# Designing a minibinder against molybdenum cofactor guanylyltransferase

A loop tryptophan, followed by two glycines and an arginine, is the landmark of this site on an Aneurinibacillus molybdenum cofactor guanylyltransferase. Facing it is a helical, 94-residue minibinder. All structures and binding effects here are computed, and none comes from an experiment.

Target sequence: MQGVILAGGKSKRMGKPKEMLELSGQTLLERTCLLLLETVGNCLVVSNNDEHSKILPDIVPVYPDKFPEQGPLGGIGTAMAHSPHQRLFIVACDMPLLTQETIAYITEQSEKADPEFDVVLPSWGGRQHPLCAIYHRRLYPVIEQLLLGGDRRIFHLLQDVKVKNIDLTPIAAYDVFYNMNTPEEYEHVRKEG

Starting binder: QNLQNKLTKKEFLELFKEKMKKNGLEESEVFKELYEELKSNPDFYTEDGKVDFEKVYKVFSKKLLDVDPDIYDDFDEFYNSLQFELYLQAKKEQ

Backbone model:
Amino acid sequence: MQGVILAGGKSKRMGKPKEMLELSGQTLLERTCLLLLETVGNCLVVSNNDEHSKILPDIVPVYPDKFPEQGPLGGIGTAMAHSPHQRLFIVACDMPLLTQETIAYITEQSEKADPEFDVVLPSWGGRQHPLCAIYHRRLYPVIEQLLLGGDRRIFHLLQDVKVKNIDLTPIAAYDVFYNMNTPEEYEHVRKEG
Amino acid sequence: QNLQNKLTKKEFLELFKEKMKKNGLEESEVFKELYEELKSNPDFYTEDGKVDFEKVYKVFSKKLLDVDPDIYDDFDEFYNSLQFELYLQAKKEQ
């Protein structure tokens, strides 16, 4: 399995790149990278920011997005082009509550799932998290067709493929996939540790 | 422990309206209709009067996706901000 970080989201409301914000002396990018290294055993990063490679371990390659301005779907396609692995664990950098235990659980459920599933998709409280999910590389032609047609929405991809849903609601007290979007949210998360 | 179902109807409606204002949605006809459905539909609440967040999300997200994907995206972002408030409440109780 390939660990993948998508590190290039918009941060307009934050005033800074979200992935460069620090919790306990580490950037969100570094924290997410360590989570994948400790669970999946490898990590690559899709980013157009040259500074990201400078703060990551040398064993973690950083690739520019092959599909510029085409959102997360372009980033997933880029990761598939750079990895020989059949399955890719795609993670965004804006989930400060994400844990090693959660990633390990999703990975285990993917290993037990029917190999016909194209996507292993976690949810909490009925909300699906496609930017913390496992994708099969055979989706690359479908992703490429969507991008060529100008469609960048992940939910359109998910409509046409076999999805294994994994409900974390019974085993997590809150939405561990919560996306941090504002300076107020960052300050509160930083204080809680 | 699952922190779903900790807010009363009154607390949830106040939070929903507050988040509508913060997200610039207080004049959205779609979000006004969602708010009125929350007020009038008992199916969103447990027998002890607590909101069922999973049912709210599933019913509203399906309804909006079938009508307009752009409105669905606005709802998903709005709902994410509600989840942050659940997290804050969980931390206060510990």
């Amino acid at each position: 399995m390939q660990g993948v970080i998508l590190a290039g989201g918009k941060s307009k409301r934050m005033g800074k790149p979200k992935e460069m914000l620090e919790l306990s002396g580490q950037t969100l990018l570094e924290r997410t990278c360590l989570l994948l290294l400790e669970t999946v055993g490898n990590c690559l990063v899709v980013s157009n920011n040259d500074e990201h490679s400078k703060i990551l371990p040398d064993i973690v390659p950083v690739y520019p997005d092959k599909f510029p301005e085409q959102g997360p779907l372009g980033g997933i396609g880029t990761a598939m082009a750079h990895s020989p692995h059949q399955r890719l664990f795609i993670v965004a950098c804006d989930m400060p509550l994400l844990t090693q235990e959660t990633i390990a659980y999703i990975t285990e459920q993917s290993e037990k799932a029917d190999p016909e599933f194209d996507v292993v998709l976690p949810s909490w409280g009925g909300r699906q998290h496609p930017l913390c999910a496992i994708y099969h590389r055979r989706l690359y032609p479908v992703i490429e067709q969507l991008l060529l047609g100008g469609d960048r929405r992940i939910f359109h991809l998910l409509q046409d493929v076999k999805v294994k849903n994994i409900d974390l609601t019974p085993i997590a007290a809150y939405d561990v996939f919560y996306n941090m979007n504002t300076p107020e949210e960052y300050e509160h998360v930083r204080k809680e540790g | 422990q699952n922190l779903q179902n900790k807010l009363t109807k009154k607390e949830f409606l106040e939070l929903f309206k507050e988040k509508m204002k913060k997200n610039g949605l207080e004049e959205s006809e779609v979000f006004k209709e969602l708010y009125e459905e929350l007020k009038s539909n008992p199916d969103f609440y447990t027998e002890d009067g607590k909101v069922d967040f999973e049912k709210v999300y599933k019913v509203f997200s399906k309804k909006l996706l079938d009508v307009d994907p752009d409105i669905y995206d606005d709802f998903d972002e709005f709902y994410n901000s509600l989840q942050f408030e659940l997290y804050l409440q969980a931390k206060k109780e510990q």

Each round modifies the baseline, meaning the best design so far.

## Helix 4 and its neighbours

Round 1 swaps the binder's glutamine 83 to alanine, and predicted binding is improved. The glutamine in helix 4 lies against target Trp124 and Asp175, whereas alanine only grazes Asp175. Elsewhere, binder Asn23 gains a hydrogen bond to target Arg13, and binder Asp73 loses its salt bridge to target Arg153. Alanine may help by favoring the helix or relieving crowding. It joins the baseline.

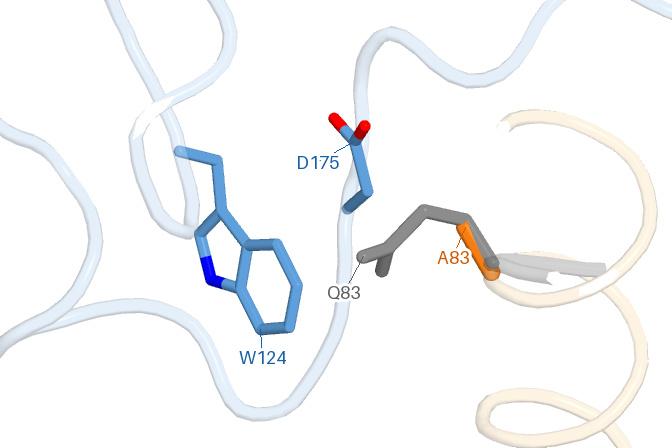
Glutamine 83 to alanine beside target Trp124 and Asp175, with the old side chain gray, the new one orange and target residues blue. Dashes in these pictures mark polar contacts in a single prediction; the discussion ignores those that don't recur across predictions.

In round 2, leucine 88 to phenylalanine gives a poorer predicted binder. Both side chains rest on target His188, so the ring finds no new partner, and the contacts leave the loss unexplained. Leucine stays.

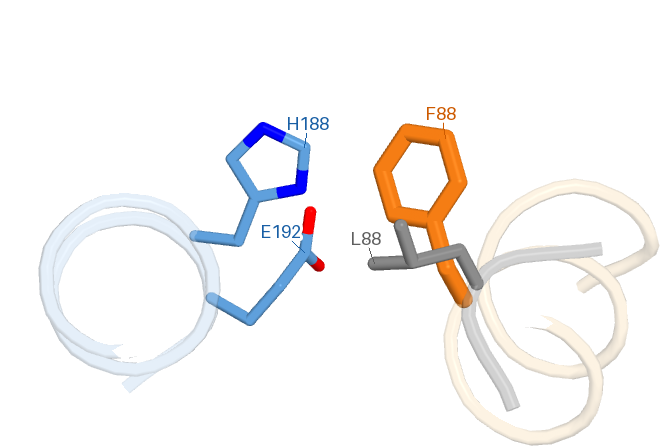
Leucine 88 to phenylalanine near target His188 and Glu192.

Round 3 pairs phenylalanine 53 to tryptophan with phenylalanine 84 to leucine, and predicted affinity decreases. In the baseline, Phe53 in helix 3 meets target Trp124, while Phe84 in helix 4 spans target Tyr178, Glu185, His188 and Val189. The variant cannot be placed reliably, so blame could lie with the bulkier tryptophan, the smaller leucine or both. Neither is kept.

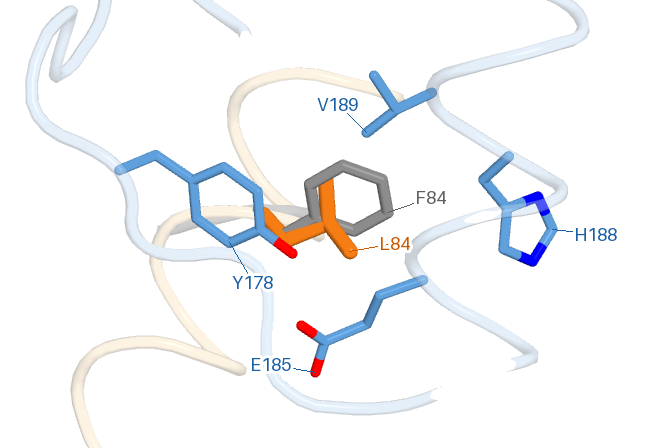
Phenylalanine 84 to leucine among target Tyr178, Glu185, His188 and Val189.

Glutamate 77 to arginine and tyrosine 87 to histidine, together in round 4, are predicted to be severely damaging. Baseline Glu77 forms a salt bridge with target Lys12, and Tyr87 lies on target Leu97 and Tyr174. The variant's pose is uncertain, but arginine would plausibly repel the lysine, and histidine offers less hydrophobic surface. Both are dropped.

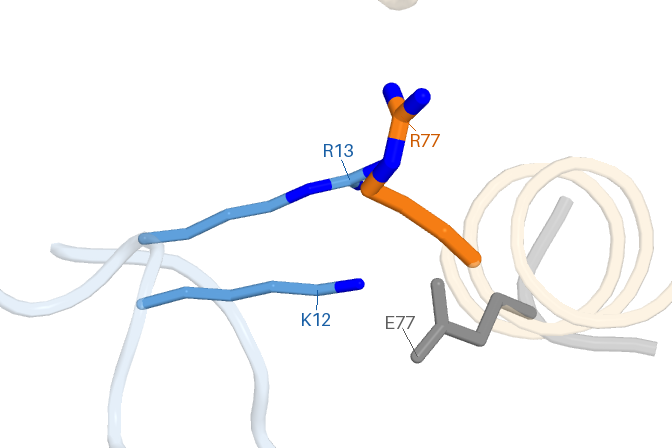
Glutamate 77 to arginine near target Lys12 and Arg13, with the variant overlaid on the earlier pose.

## Helix 3 and the tryptophan loop

Round 5 combines phenylalanine 53 to tyrosine, glutamate 54 to histidine and tyrosine 57 to phenylalanine. Predicted binding is sharply reduced. The original residues line the target loop: Phe53 on Trp124, Glu54 on Gly125 and Gly126, and Tyr57 on Gly126 and Arg127. No trustworthy pose emerges to show which swap hurts, and the baseline stands.

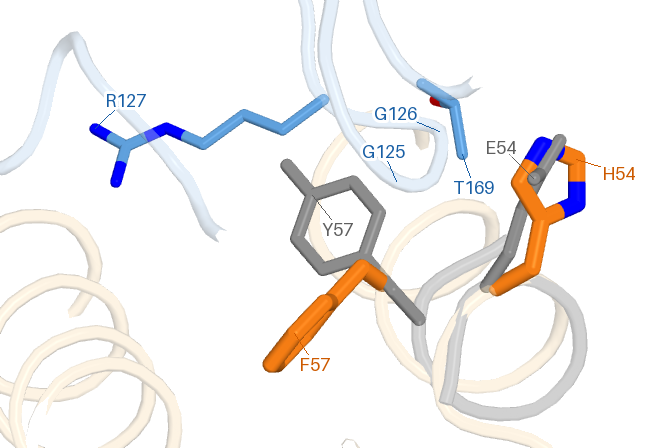
Tyrosine 57 to phenylalanine and glutamate 54 to histidine by target Gly125, Gly126, Arg127 and Thr169.

Round 6 tries phenylalanine 53 to tyrosine with proline 69 to glutamate, a pair predicted to be advantageous. Tyr53 keeps the contact with target Trp124. In helix 4, Glu69 settles against target Arg153, which proline only brushed, and an acid should suit that positive neighbour. Binder Asn2 loses its hydrogen bond to the backbone of target Thr169. Both swaps carry forward with shared credit, suggesting that Tyr53 alone was not the problem in round 5.

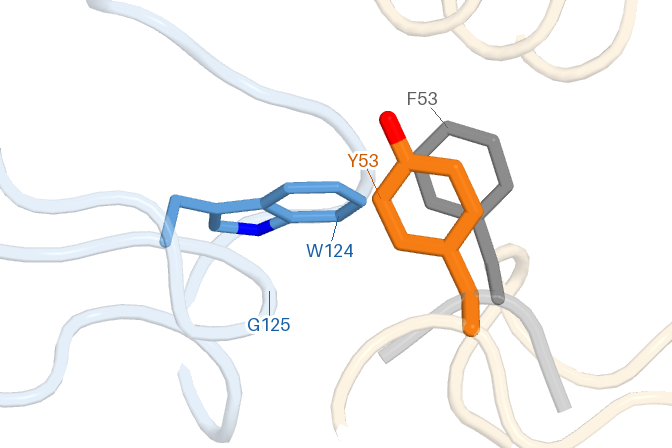
Phenylalanine 53 to tyrosine beside target Trp124 and Gly125.

## The Tyr174 patch and the site's edges

Predicted affinity decreases in round 7, with tyrosine 87 to phenylalanine. The ring still covers target Leu97 and Tyr174 and also reaches Glu192. Perhaps the hydroxyl suits this partly polar setting, though the contacts do not show why. Tyrosine is retained.

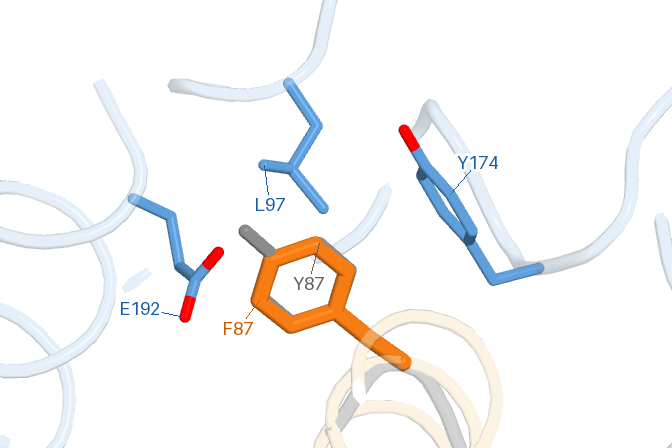
Tyrosine 87 to phenylalanine with target Leu97, Tyr174 and Glu192.

Round 8 brings lysine 58 to arginine, leucine 65 to phenylalanine and tyrosine 72 to arginine, leaving predicted binding essentially unchanged. Position 58 stays on target Gly126. Position 65 trades a backbone hydrogen bond with target Arg153 for contact with Gln159, while position 72 leaves target Phe155 and puts a positive charge near Arg153. Binder Lys22 gains a salt bridge to target Glu184, but binder Asp76 loses one to Arg127. These effects may cancel, and none of the swaps is adopted.

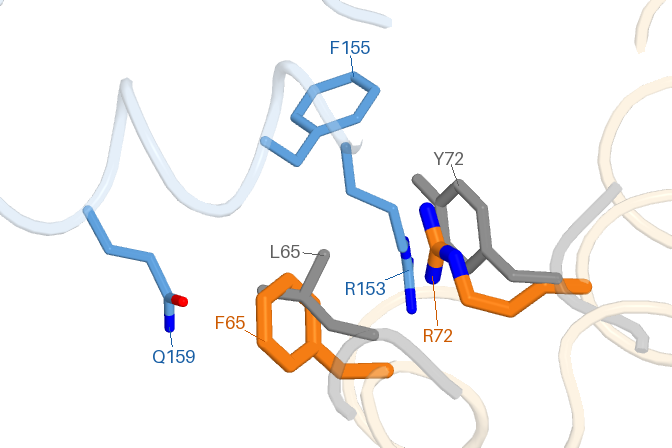
Leucine 65 to phenylalanine and tyrosine 72 to arginine near target Arg153, Phe155 and Gln159.

With tyrosine 87 to valine, round 9 yields a poorer predicted binder. Valine still touches target Leu97 and Tyr174, and binder Glu69 gains a salt bridge to target Arg152. A short, branched side chain probably covers the patch less well and is less comfortable in a helix. It is discarded.

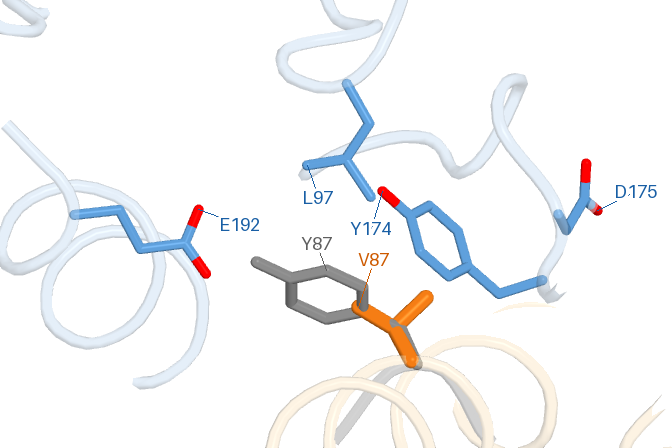
Tyrosine 87 to valine near target Leu97, Tyr174, Asp175 and Glu192.

Round 10 combines glutamine 4 to alanine, glutamate 54 to serine and tyrosine 87 to phenylalanine, and predicted affinity increases. Position 4, in the N-terminal loop, eases off target Trp124, while binder Asn2 moves onto it and binder Leu3 gains a backbone hydrogen bond with target Ala173. Ser54 touches target Gly125 without placing a negative charge near Asp167, as glutamate did. Phe87 repeats its round 7 contacts. Since that swap lost on its own, the gain probably comes from the other two or from the combination. All three enter the baseline.

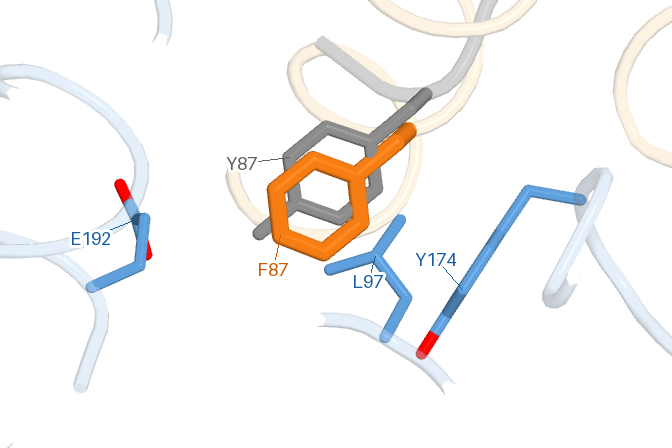
Tyrosine 87 to phenylalanine against target Leu97, Tyr174 and Glu192.

## Around Trp124, Tyr174 and Tyr178

In round 11, tyrosine 53 to lysine is predicted to be highly damaging. Tyrosine covers target Trp124 and Gly125, but lysine only skims the glycine. The Asn2 contact and Leu3 hydrogen bond from round 10 disappear too. A flexible, charged chain seems a poor substitute for a ring against tryptophan, so Tyr53 remains.

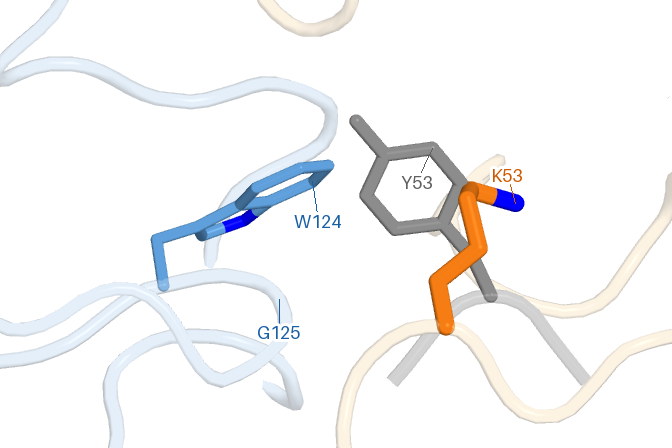
Tyrosine 53 to lysine beside target Trp124 and Gly125.

Alanine 4 to methionine, in round 12, reduces predicted binding. Alanine lightly touches target Trp124, while methionine makes no lasting contact with the target. The extra length apparently finds nowhere useful to sit, and alanine stays.

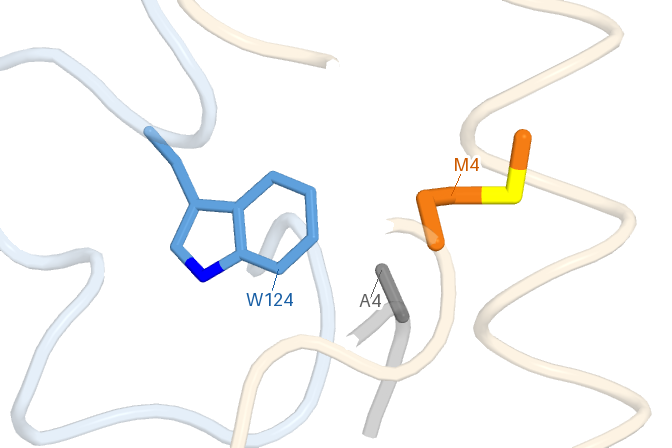
Alanine 4 to methionine near target Trp124.

Round 13 changes alanine 90 to tyrosine, producing a better predicted binder. From late in helix 4, alanine reaches only target Tyr174, whereas tyrosine covers Ala173 as well. The ring likely buries more of this hydrophobic patch, and it is carried forward.

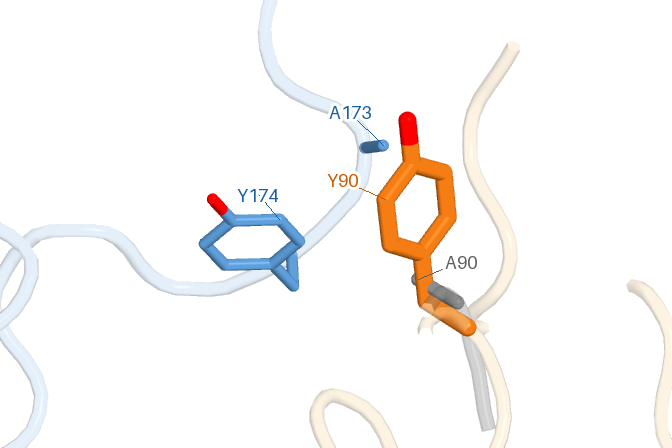
Alanine 90 to tyrosine against target Ala173 and Tyr174.

Round 14 couples tyrosine 53 to phenylalanine with phenylalanine 84 to leucine, and predicted affinity decreases steeply. Phe53 keeps target Gly125 but loses Trp124. Leu84 keeps target Tyr178 and Glu185 but loses His188 and Val189. Binder Ser54 gains a hydrogen bond to the backbone of target Gly126, evidently too little to compensate. Leu84 also featured in round 3, which makes it suspect, though it is never tested alone. Both swaps are rejected.

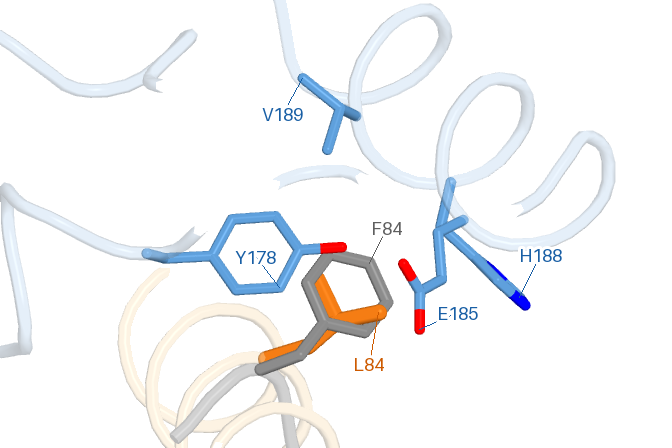
Phenylalanine 84 to leucine facing target Tyr178, Glu185, His188 and Val189.

## Behind the interface

Round 15, leucine 15 to isoleucine, is predicted to be tolerated, with no clear change. Neither residue makes steady contact with the target from helix 1, although binder Asn2 regains its hydrogen bond to target Thr169. The baseline keeps leucine.

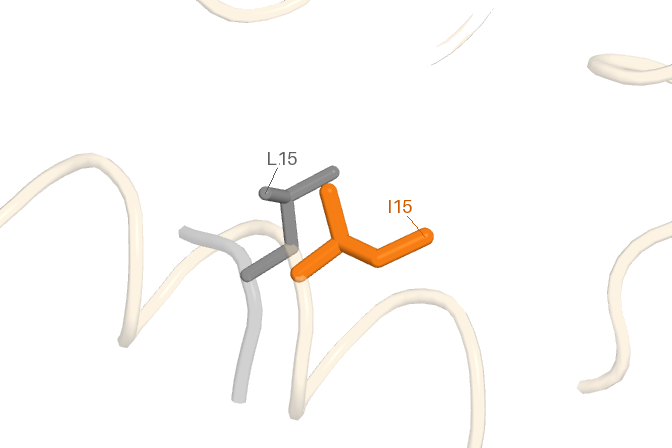
Leucine 15 to isoleucine, with no target residue close enough to draw.

In round 16, serine 40 to threonine and phenylalanine 78 to leucine together improve predicted binding. Neither position, in helices 2 and 4 respectively, consistently touches the target before or after. Elsewhere, binder Asn2 contacts target Ala173 and hydrogen bonds to the Thr169 backbone, and binder Ser54 bonds to the target's Gly126 backbone. The effect is presumably indirect, perhaps through the binder's own packing. Both are kept.

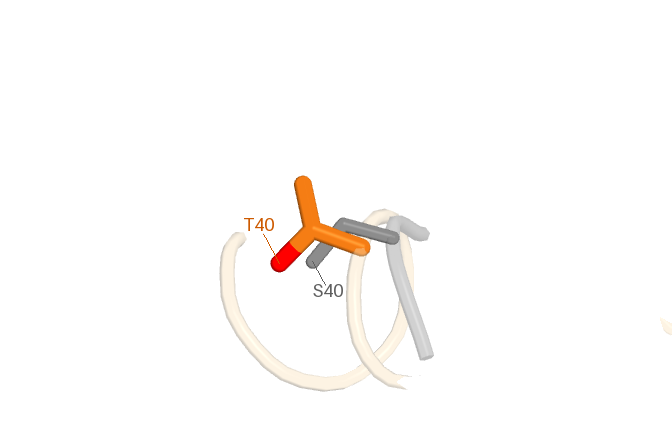
Serine 40 to threonine, with no target residue within drawing range.

## What this target wants

The round 16 design is the best overall, with a confidently modelled interface and far better predicted binding than the start. It carries Ala4, Thr40, Tyr53, Ser54, Glu69, Leu78, Ala83, Phe87 and Tyr90.

Final binder: QNLANKLTKKEFLELFKEKMKKNGLEESEVFKELYEELKTNPDFYTEDGKVDYSKVYKVFSKKLLDVDEDIYDDFDELYNSLAFELFLQYKKEQ

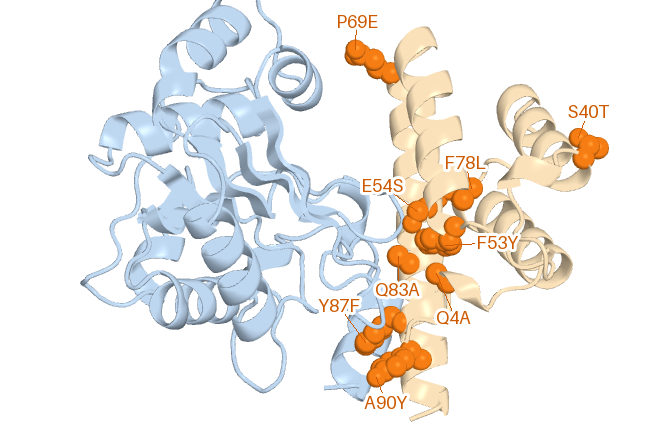
The final complex, with the target pale blue, the binder pale orange and side chains changed from the start as orange spheres.

The predictions favor aromatic binder residues at the main packing sites: Tyr53 on target Trp124, Phe84 between Tyr178 and His188, and rings at 87 and 90 around Tyr174. At 87, tyrosine beats phenylalanine in the only direct comparison.

Acids suit the target's basic edge. Binder Glu69 and Asp73 meet Arg153, Asp76 meets Arg127, and Glu77 meets Arg13. Binder Asn80 hydrogen bonds to Arg127 and the Asn179 backbone, though positions 73, 76 and 80 are never varied. Small side chains are favored at binder positions 4 and 83, and probably at 54.

The predictions argue against lysine at 53, valine at 87, methionine at 4 and phenylalanine at 88. Leucine at 84 and a positive charge at 77 also look worth avoiding, although that evidence comes only from combined swaps.